The target is a bacterial PIN domain-containing protein.

Target sequence: MGTVVSTEAVLTEATHLLAGVAGGRASCVEFFLAGGAVLVPSSTASLRRARALLEKYADLPMDFADATLVALAEELDTTQVFTTDRTDFSVYRLADRRPFQILPEEL

Starting minibinder sequence: MSEKEKYFEAAKDLARAIYELKKQNPENAEKLAKYGLNPIVVEKDEDALLALYAFYSGFLAAFEDLSEEEVEEIIEKVREKILN

This is the structural model for those sequences.
Amino acid sequence: MGTVVSTEAVLTEATHLLAGVAGGRASCVEFFLAGGAVLVPSSTASLRRARALLEKYADLPMDFADATLVALAEELDTTQVFTTDRTDFSVYRLADRRPFQILPEEL
Amino acid sequence: MSEKEKYFEAAKDLARAIYELKKQNPENAEKLAKYGLNPIVVEKDEDALLALYAFYSGFLAAFEDLSEEEVEEIIEKVREKILN
Repeated sequence: MGTVVSTEAVLTEATHLLAGVAGGRASCVEFFLAGGAVLVPSSTASLRRARALLEKYADLPMDFADATLVALAEELDTTQVFTTDRTDFSVYRLADRRPFQILPEEL
Repeated sequence: MSEKEKYFEAAKDLARAIYELKKQNPENAEKLAKYGLNPIVVEKDEDALLALYAFYSGFLAAFEDLSEEEVEEIIEKVREKILN
């Protein structure tokens, strides 16, 4: 079951963007509860890393949720991210070195 | 209702919400598609692919200009392949 993971910061951003849609916030939370992604809580270490990432990428539109995702990927030692935003994730690096493998590969 | 069935129903509900968001606030729908639901994949397997496809169906509604009915049809085709 732990094959797809995310952070509470990502869930918070998603529910914020859906706030104007009736039932949208609850539907988003239910998707995560039903198995959309396993939520990994932040730690002091992950927050220190997220801050460093925000500083490193200050000239890009990296927000806190993105920083928590990059930090989580480093913690799990995986380059695999699911996103439709190939522009930003093509610039971010895992552990300051490795490029992300952006999924889905082709749609 | 099984866990897989609950998952597909939740994916349809989220897709409907994203479609409604696109009508009400296309800028926020674009932000959601780009920034708001970007899970990390630890291992690619059948369950991960199912999760990603159901998740992506909501973004298809926002990006590919698909109708709500078309998005639901795609989700049902995936569900049939996985469950049958």

All structures and binding effects described here are computed predictions, not laboratory measurements.

With the starting binder as the reference, how does the mutant P39I/F55R compare?

Result: It scores above the start and becomes the reference. On the binder's strand, Ile39 keeps proline's packing against target Val4 and Phe82 and its backbone hydrogen bond to Phe82. In helix 3, binder Arg55 still meets target Phe31, but also reaches Phe82 and hydrogen bonds to the Gly36 backbone. Arginine's hydrocarbon stem and polar tip may suit this mixed surface, although this mutant cannot separate the two edits.

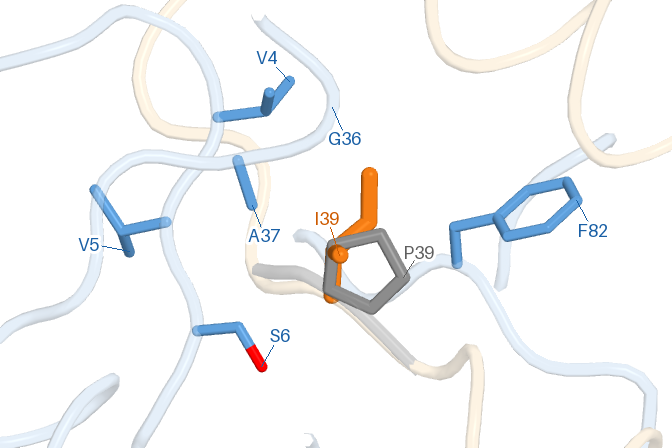
P39I near target Val4, Val5 and Phe82, with the old side chain in gray, the new one in orange and target residues in blue. These views use one predicted model apiece and draw its polar contacts as dashes; the description keeps to bonds found in a majority of the models.

What does E20D do in binder helix 1?

Result: The mutant scores about level with the reference, which is kept. Binder Glu20 rests against target Val21, whereas aspartate, with the same charge and one less methylene, only grazes it. That contact seems to contribute little.

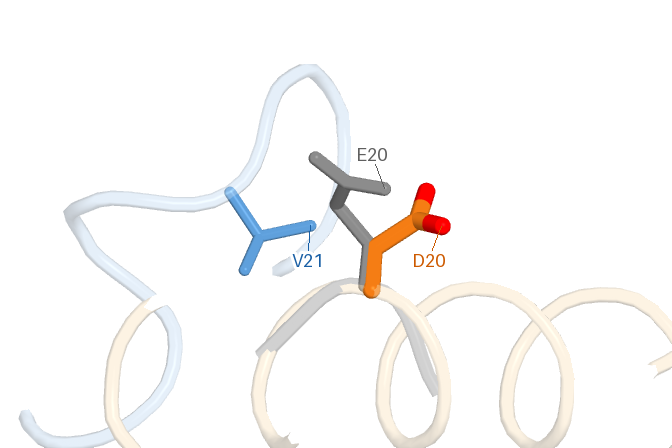
E20D beside target Val21.

How does L21Y/N28Y, which puts tyrosines in binder helices 1 and 2, fare?

Result: It scores far below the reference. Binder Leu21 lies against target Leu18 and Val21, but Tyr21 meets Ser27 and Phe31 instead. Binder position 28 moves from target Leu17 to Leu18 and Val21, and binder Ala33 loses its backbone hydrogen bond to target Thr84. These changes suggest that one or both rings are too bulky for the original fit.

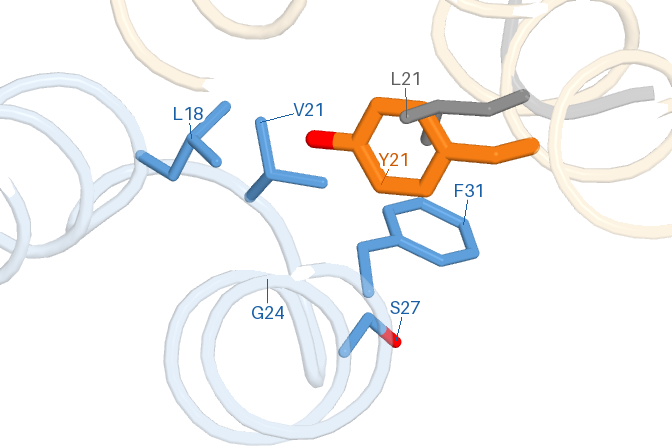
L21Y with target Leu18, Val21, Ser27 and Phe31, the old binder superimposed on the new pose.

Is I40Q, on the binder's strand, expected to help or hurt?

Result: It is expected to hurt badly. Binder Ile40 sits among target Val5, Leu69, Ala73 and Val81, a hydrophobic pocket. Glutamine keeps the backbone hydrogen bond to Val5 but packs only against Ala73, and binder Val41 loses its backbone pairing with target Gln80. A polar amide is probably costly to bury among side chains that cannot hydrogen bond to it.

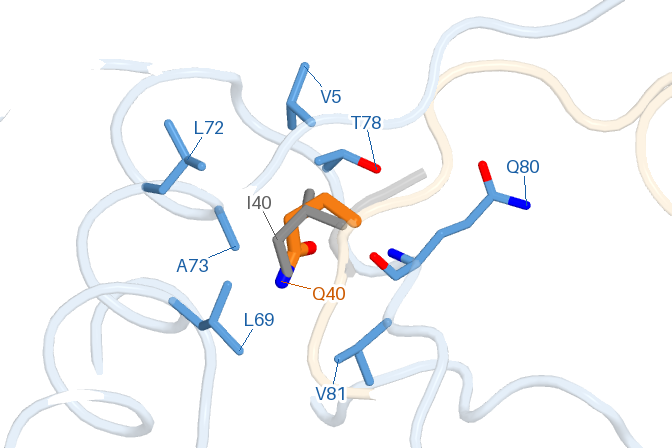
I40Q among target Val5, Leu69, Ala73 and Val81.

What about an aromatic side chain at the same position, I40F?

Result: This mutant scores below the reference. Binder Phe40 keeps the backbone bond and reaches target Thr78, Gln80 and Phe100, but no longer packs against Val5. Its neighbors lose packing too: binder Val41 with target Gln80 and Leu103, and binder Val42 with target Val5. The pocket appears to select for shape as well as hydrophobicity, with the larger ring unsettling the strand.

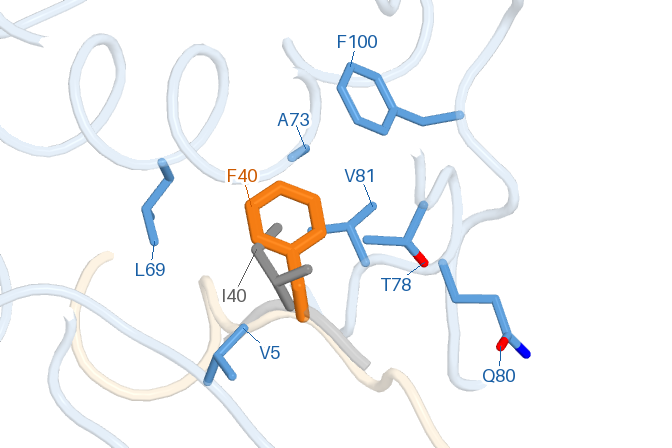
I40F with target Val5, Leu69, Thr78, Gln80 and Phe100.

What follows from adding a side chain to binder helix 3 with G58M?

Result: The edit is expected to help, and it is carried forward. Binder Gly58 has no lasting contact with the target, while Met58 reaches target Phe31. A flexible, nonpolar methionine can settle against an aromatic ring, which plausibly explains the gain. Replacing glycine may also steady the helix.

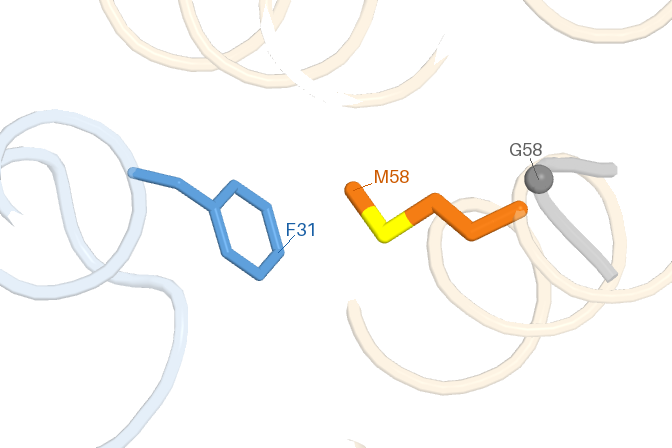
G58M beside target Phe31.

With binder Met58 in place, how does the reversion R55F score?

Result: It scores below the reference. Both side chains pack against target Phe31 and Phe82, but phenylalanine cannot make arginine's hydrogen bond to the target's Gly36 backbone. This single edit shows that binder Arg55 is favored in its own right, probably because of that bond.

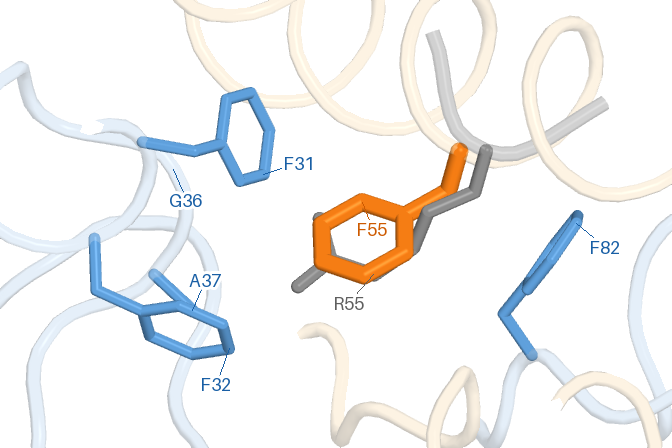
R55F near target Phe31, Gly36 and Phe82.

How does R55Y, with a hydroxyl on the ring, compare with the reference?

Result: Tyrosine is also expected to hurt, so binder Arg55 stays. Tyr55 touches target Phe31, Gly36 and Phe82 without forming the hydrogen bond. Having a donor is apparently not enough, and arginine's flexibility may be what lets it reach the backbone at a suitable angle.

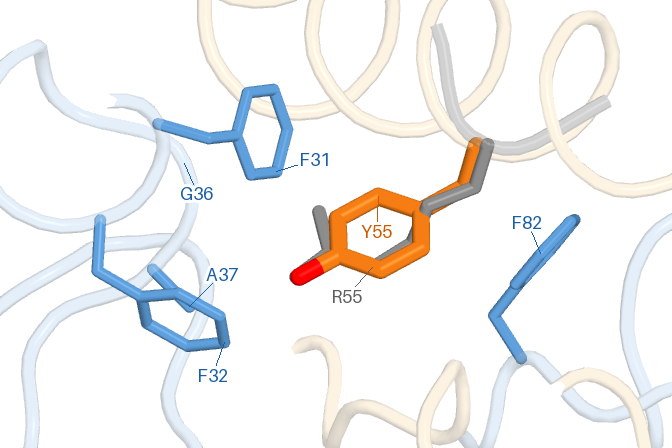
R55Y near target Phe31, Gly36 and Phe82.

What is the effect of Q24L/G36S/F59Y, one edit in each binder helix?

Result: The combination scores below the reference. Binder Leu24, like glutamine, only brushes target Gly20 and Val21. Binder Ser36 packs against target Ala14, which glycine hardly reaches, and binder Tyr59 keeps phenylalanine's contact with target Thr84. Elsewhere some packing is lost, including binder Val41 with target Val4, but the contacts point to no clear cause.

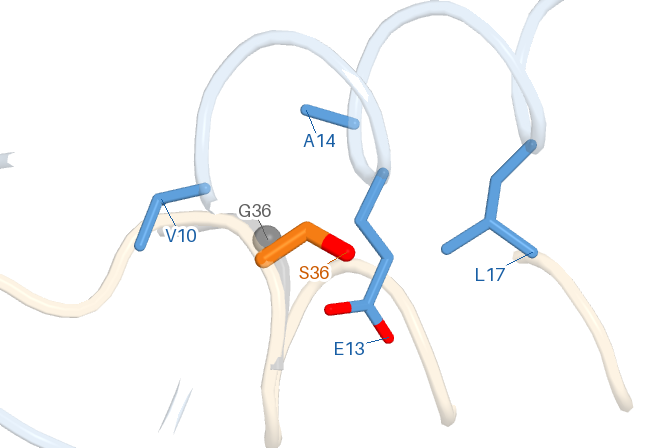
G36S with target Val10, Glu13, Ala14 and Leu17.

Where does Y7L/E43G/F63L, spanning binder helix 1, the strand and helix 3, land?

Result: It scores far above the reference and takes its place. Binder Leu7 keeps tyrosine's contacts with target Phe31 and Gly35 and adds Ala34. Binder Gly43 makes a backbone hydrogen bond to target Gln80, which glutamate only skims, while binder Leu63 gives up phenylalanine's faint contact with target Thr84. Elsewhere, binder Lys34 gains a salt bridge to target Asp88, and binder Val42 reaches target Leu76. Glycine may let the end of the strand settle better, but no single edit can be credited.

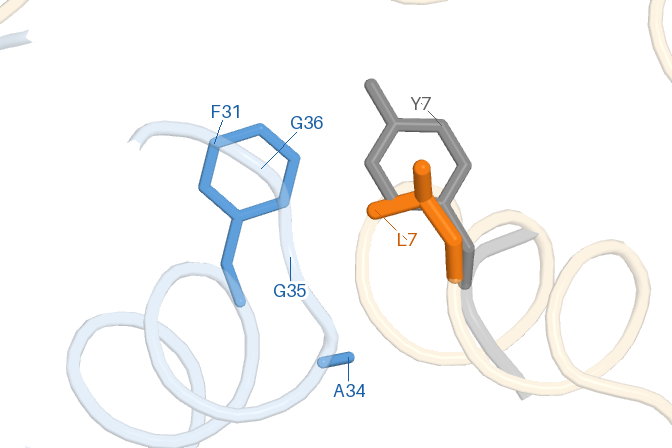
Y7L near target Phe31, Ala34, Gly35 and Gly36.

What happens when Y35L replaces an aromatic residue in binder helix 2?

Result: The edit is expected to hurt. Binder Tyr35 hydrogen bonds to the backbone of target Pro61 and lies against Asp63 and Asp66. Leucine has no hydroxyl and meets target Glu13 instead, while binder Lys34 loses its salt bridges to target Asp85 and Asp88. Tyrosine may therefore help hold this part of the helix against the target's acidic patch.

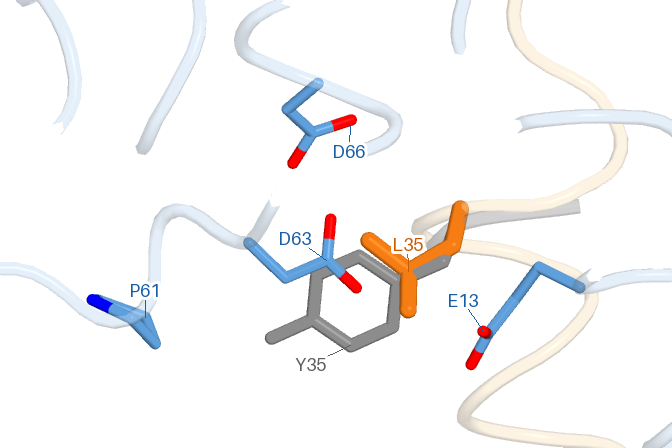
Y35L with target Glu13, Pro61, Asp63 and Asp66.

How does L37K/I40M, in the binder's strand and the loop before it, compare?

Result: This mutant falls far below the reference. Binder position 37 hardly touches the target as either leucine or lysine. Binder Met40, however, loses isoleucine's whole pocket and its backbone bond to target Val5, meeting Val4 instead. Binder Tyr35 also loses its bond to target Pro61. Losing a beta-branched, strand-favoring anchor is a plausible cause, consistent with the other edits at position 40, though the new lysine may contribute.

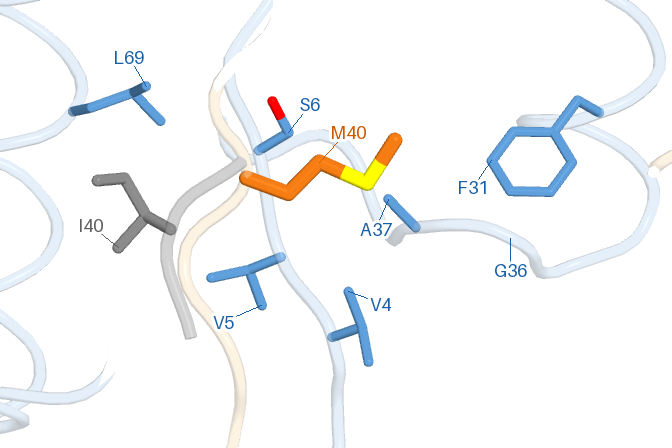
I40M with target Val4, Val5 and Leu69, the old binder superimposed on the new pose.

What should be expected of L14I/A17G/Y35F, in binder helices 1 and 2?

Result: Together these edits are expected to hurt greatly. Binder Ile14 keeps leucine's contacts with target Cys28 and Phe31 and adds Ser27. Binder Gly17, like alanine, scarcely reaches the target. Binder Phe35 lacks the hydroxyl that bonds to target Pro61 and moves to Val10, Glu13, Leu17 and Ala65. That lost bond could matter, as could the lower helix propensities of isoleucine and glycine, but their shares cannot be separated here.

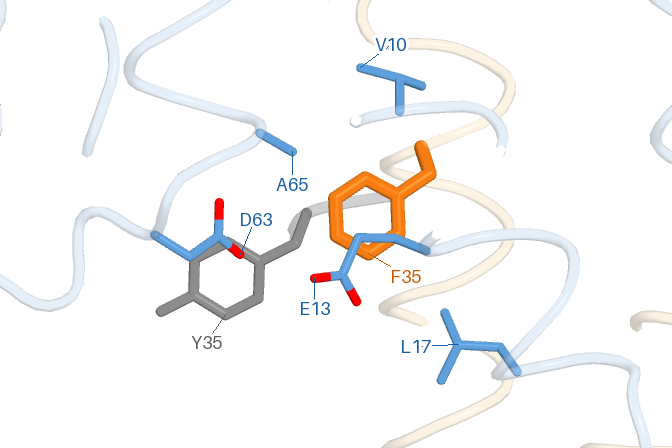
Y35F with target Val10, Glu13, Leu17 and Ala65, the old binder superimposed on the new pose.

How does L14I score on its own?

Result: Even alone, it scores far below the reference. Binder Ile14 again touches target Ser27, Cys28 and Phe31, so its own contacts do not explain the drop. Losses appear farther away: binder Leu21 with target Leu17, binder Ala33 with target Thr84, and binder Tyr35 with target Asp66. Branching next to the backbone may change how helix 1 sits and so disturb its neighbors.

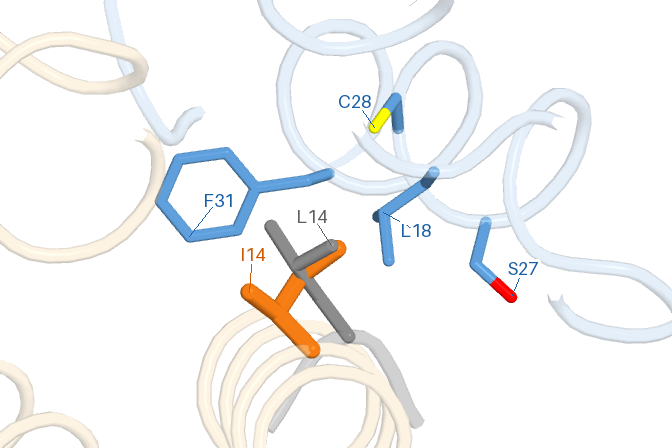
L14I among target Leu18, Ser27, Cys28 and Phe31.

What does A15L do, one position along binder helix 1?

Result: It scores above the reference and is adopted. Neither alanine nor leucine at binder position 15 makes a sustained target contact, so the effect is presumably indirect, perhaps through packing within the binder. Binder Ala10 gains contact with target Phe31, binder Leu14 with target Ser27, and binder Ile39 with target Val5. Yet the binder Leu21 and Ala33 contacts lost with L14I vanish here too, so those losses alone are unlikely to explain that earlier drop.

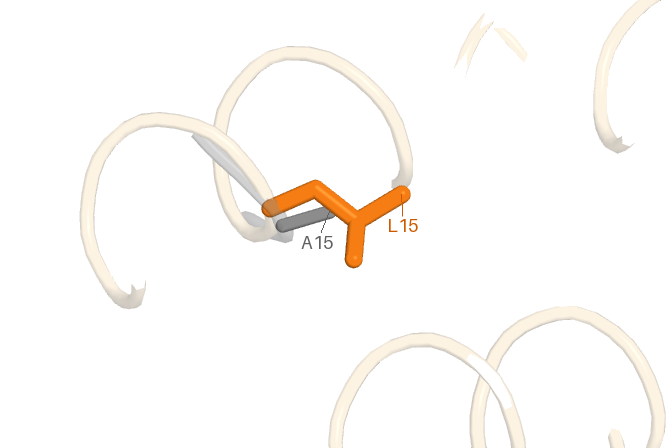
A15L, with no target residue close enough to be drawn.

How does V41Q/M58V, in the binder's strand and helix 3, fare?

Result: The pair scores far below the reference. Binder Gln41 keeps valine's backbone pairing with target Gln80, but loses its bond to Thr78 and trades packing against Gln80 and Leu103 for Phe82. Binder Val58, shorter than methionine, no longer reaches target Phe31. Binder Lys34 also loses its salt bridges to target Asp85 and Asp88, and binder Tyr35 its bond to target Pro61. A polar side chain on the strand and thinner packing around Phe31 could each be costly, but neither edit is tested alone.

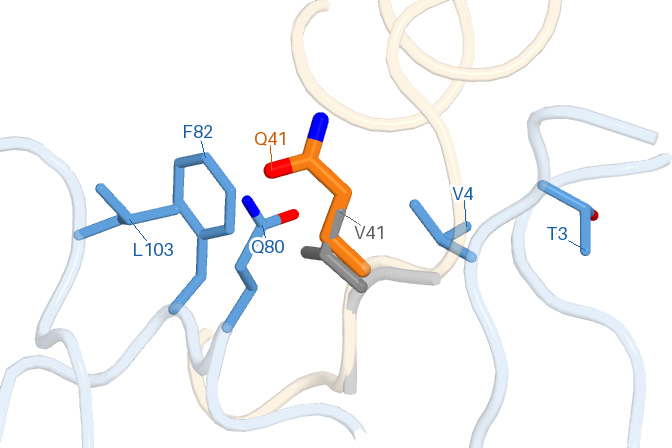
V41Q near target Gln80, Phe82 and Leu103.

Is K31L, in binder helix 2, expected to help or hurt?

Result: It is expected to make little difference, and the reference stands. Binder Lys31 and Leu31 both rest against target Leu17, suggesting that lysine's hydrocarbon stem already supplies what leucine offers. New contacts elsewhere, including a hydrogen bond from binder Asn28 to the target's Leu17 backbone, bring no clear benefit.

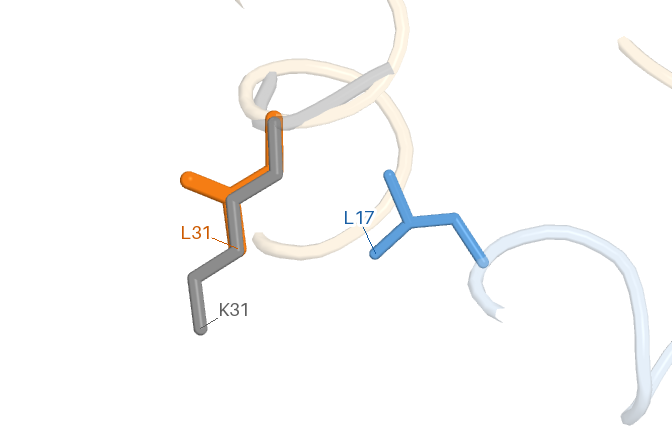
K31L beside target Leu17.

The best design overall carries Y7L/A15L/P39I/E43G/F55R/G58M/F63L. It scores far above the start, and its interface is predicted with confidence.

Final sequence: MSEKEKLFEAAKDLLRAIYELKKQNPENAEKLAKYGLNIIVVGKDEDALLALYARYSMFLAALEDLSEEEVEEIIEKVREKILN

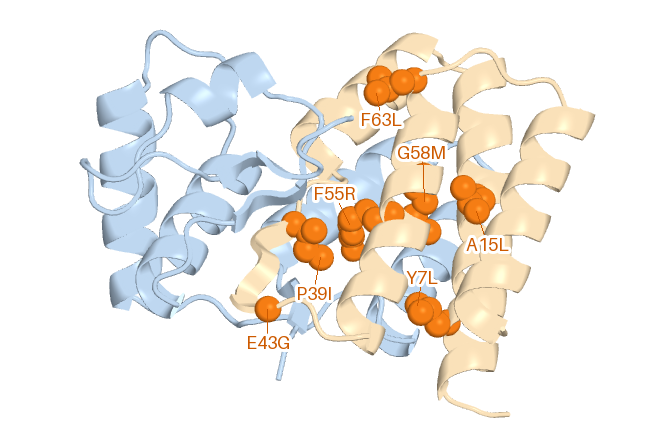
The final complex, with the target in pale blue, the binder in pale orange and side chains that differ from the start as orange spheres.

The predictions favor a binder strand, positions 39 to 43, whose backbone pairs with target Thr3 and Val5 on one side and Gln80 and Phe82 on the other. Binder position 40 does best as a branched hydrophobe, isoleucine, in the pocket of target Val5, Leu69, Ala73 and Val81. Around target Phe31, they favor nonpolar packing from binder Leu14 and Met58, with binder Leu7 joining as part of a favorable combination.

The favored polar groups are precisely placed: binder Arg55 bonds to the target's Gly36 backbone, binder Tyr35 bonds to the target's Pro61 backbone, and binder Lys34, never itself edited, pairs with target Asp85 and Asp88. Away from direct contact, leucine is preferred to alanine at binder position 15, while positions 20 and 31 tolerate the edits tried.

On the binder, the predictions argue against glutamine or phenylalanine at 40, aromatic replacements for Arg55, removing the hydroxyl-bearing ring at 35, isoleucine at 14, paired tyrosines at 21 and 28, and glutamine at 41 combined with valine at 58.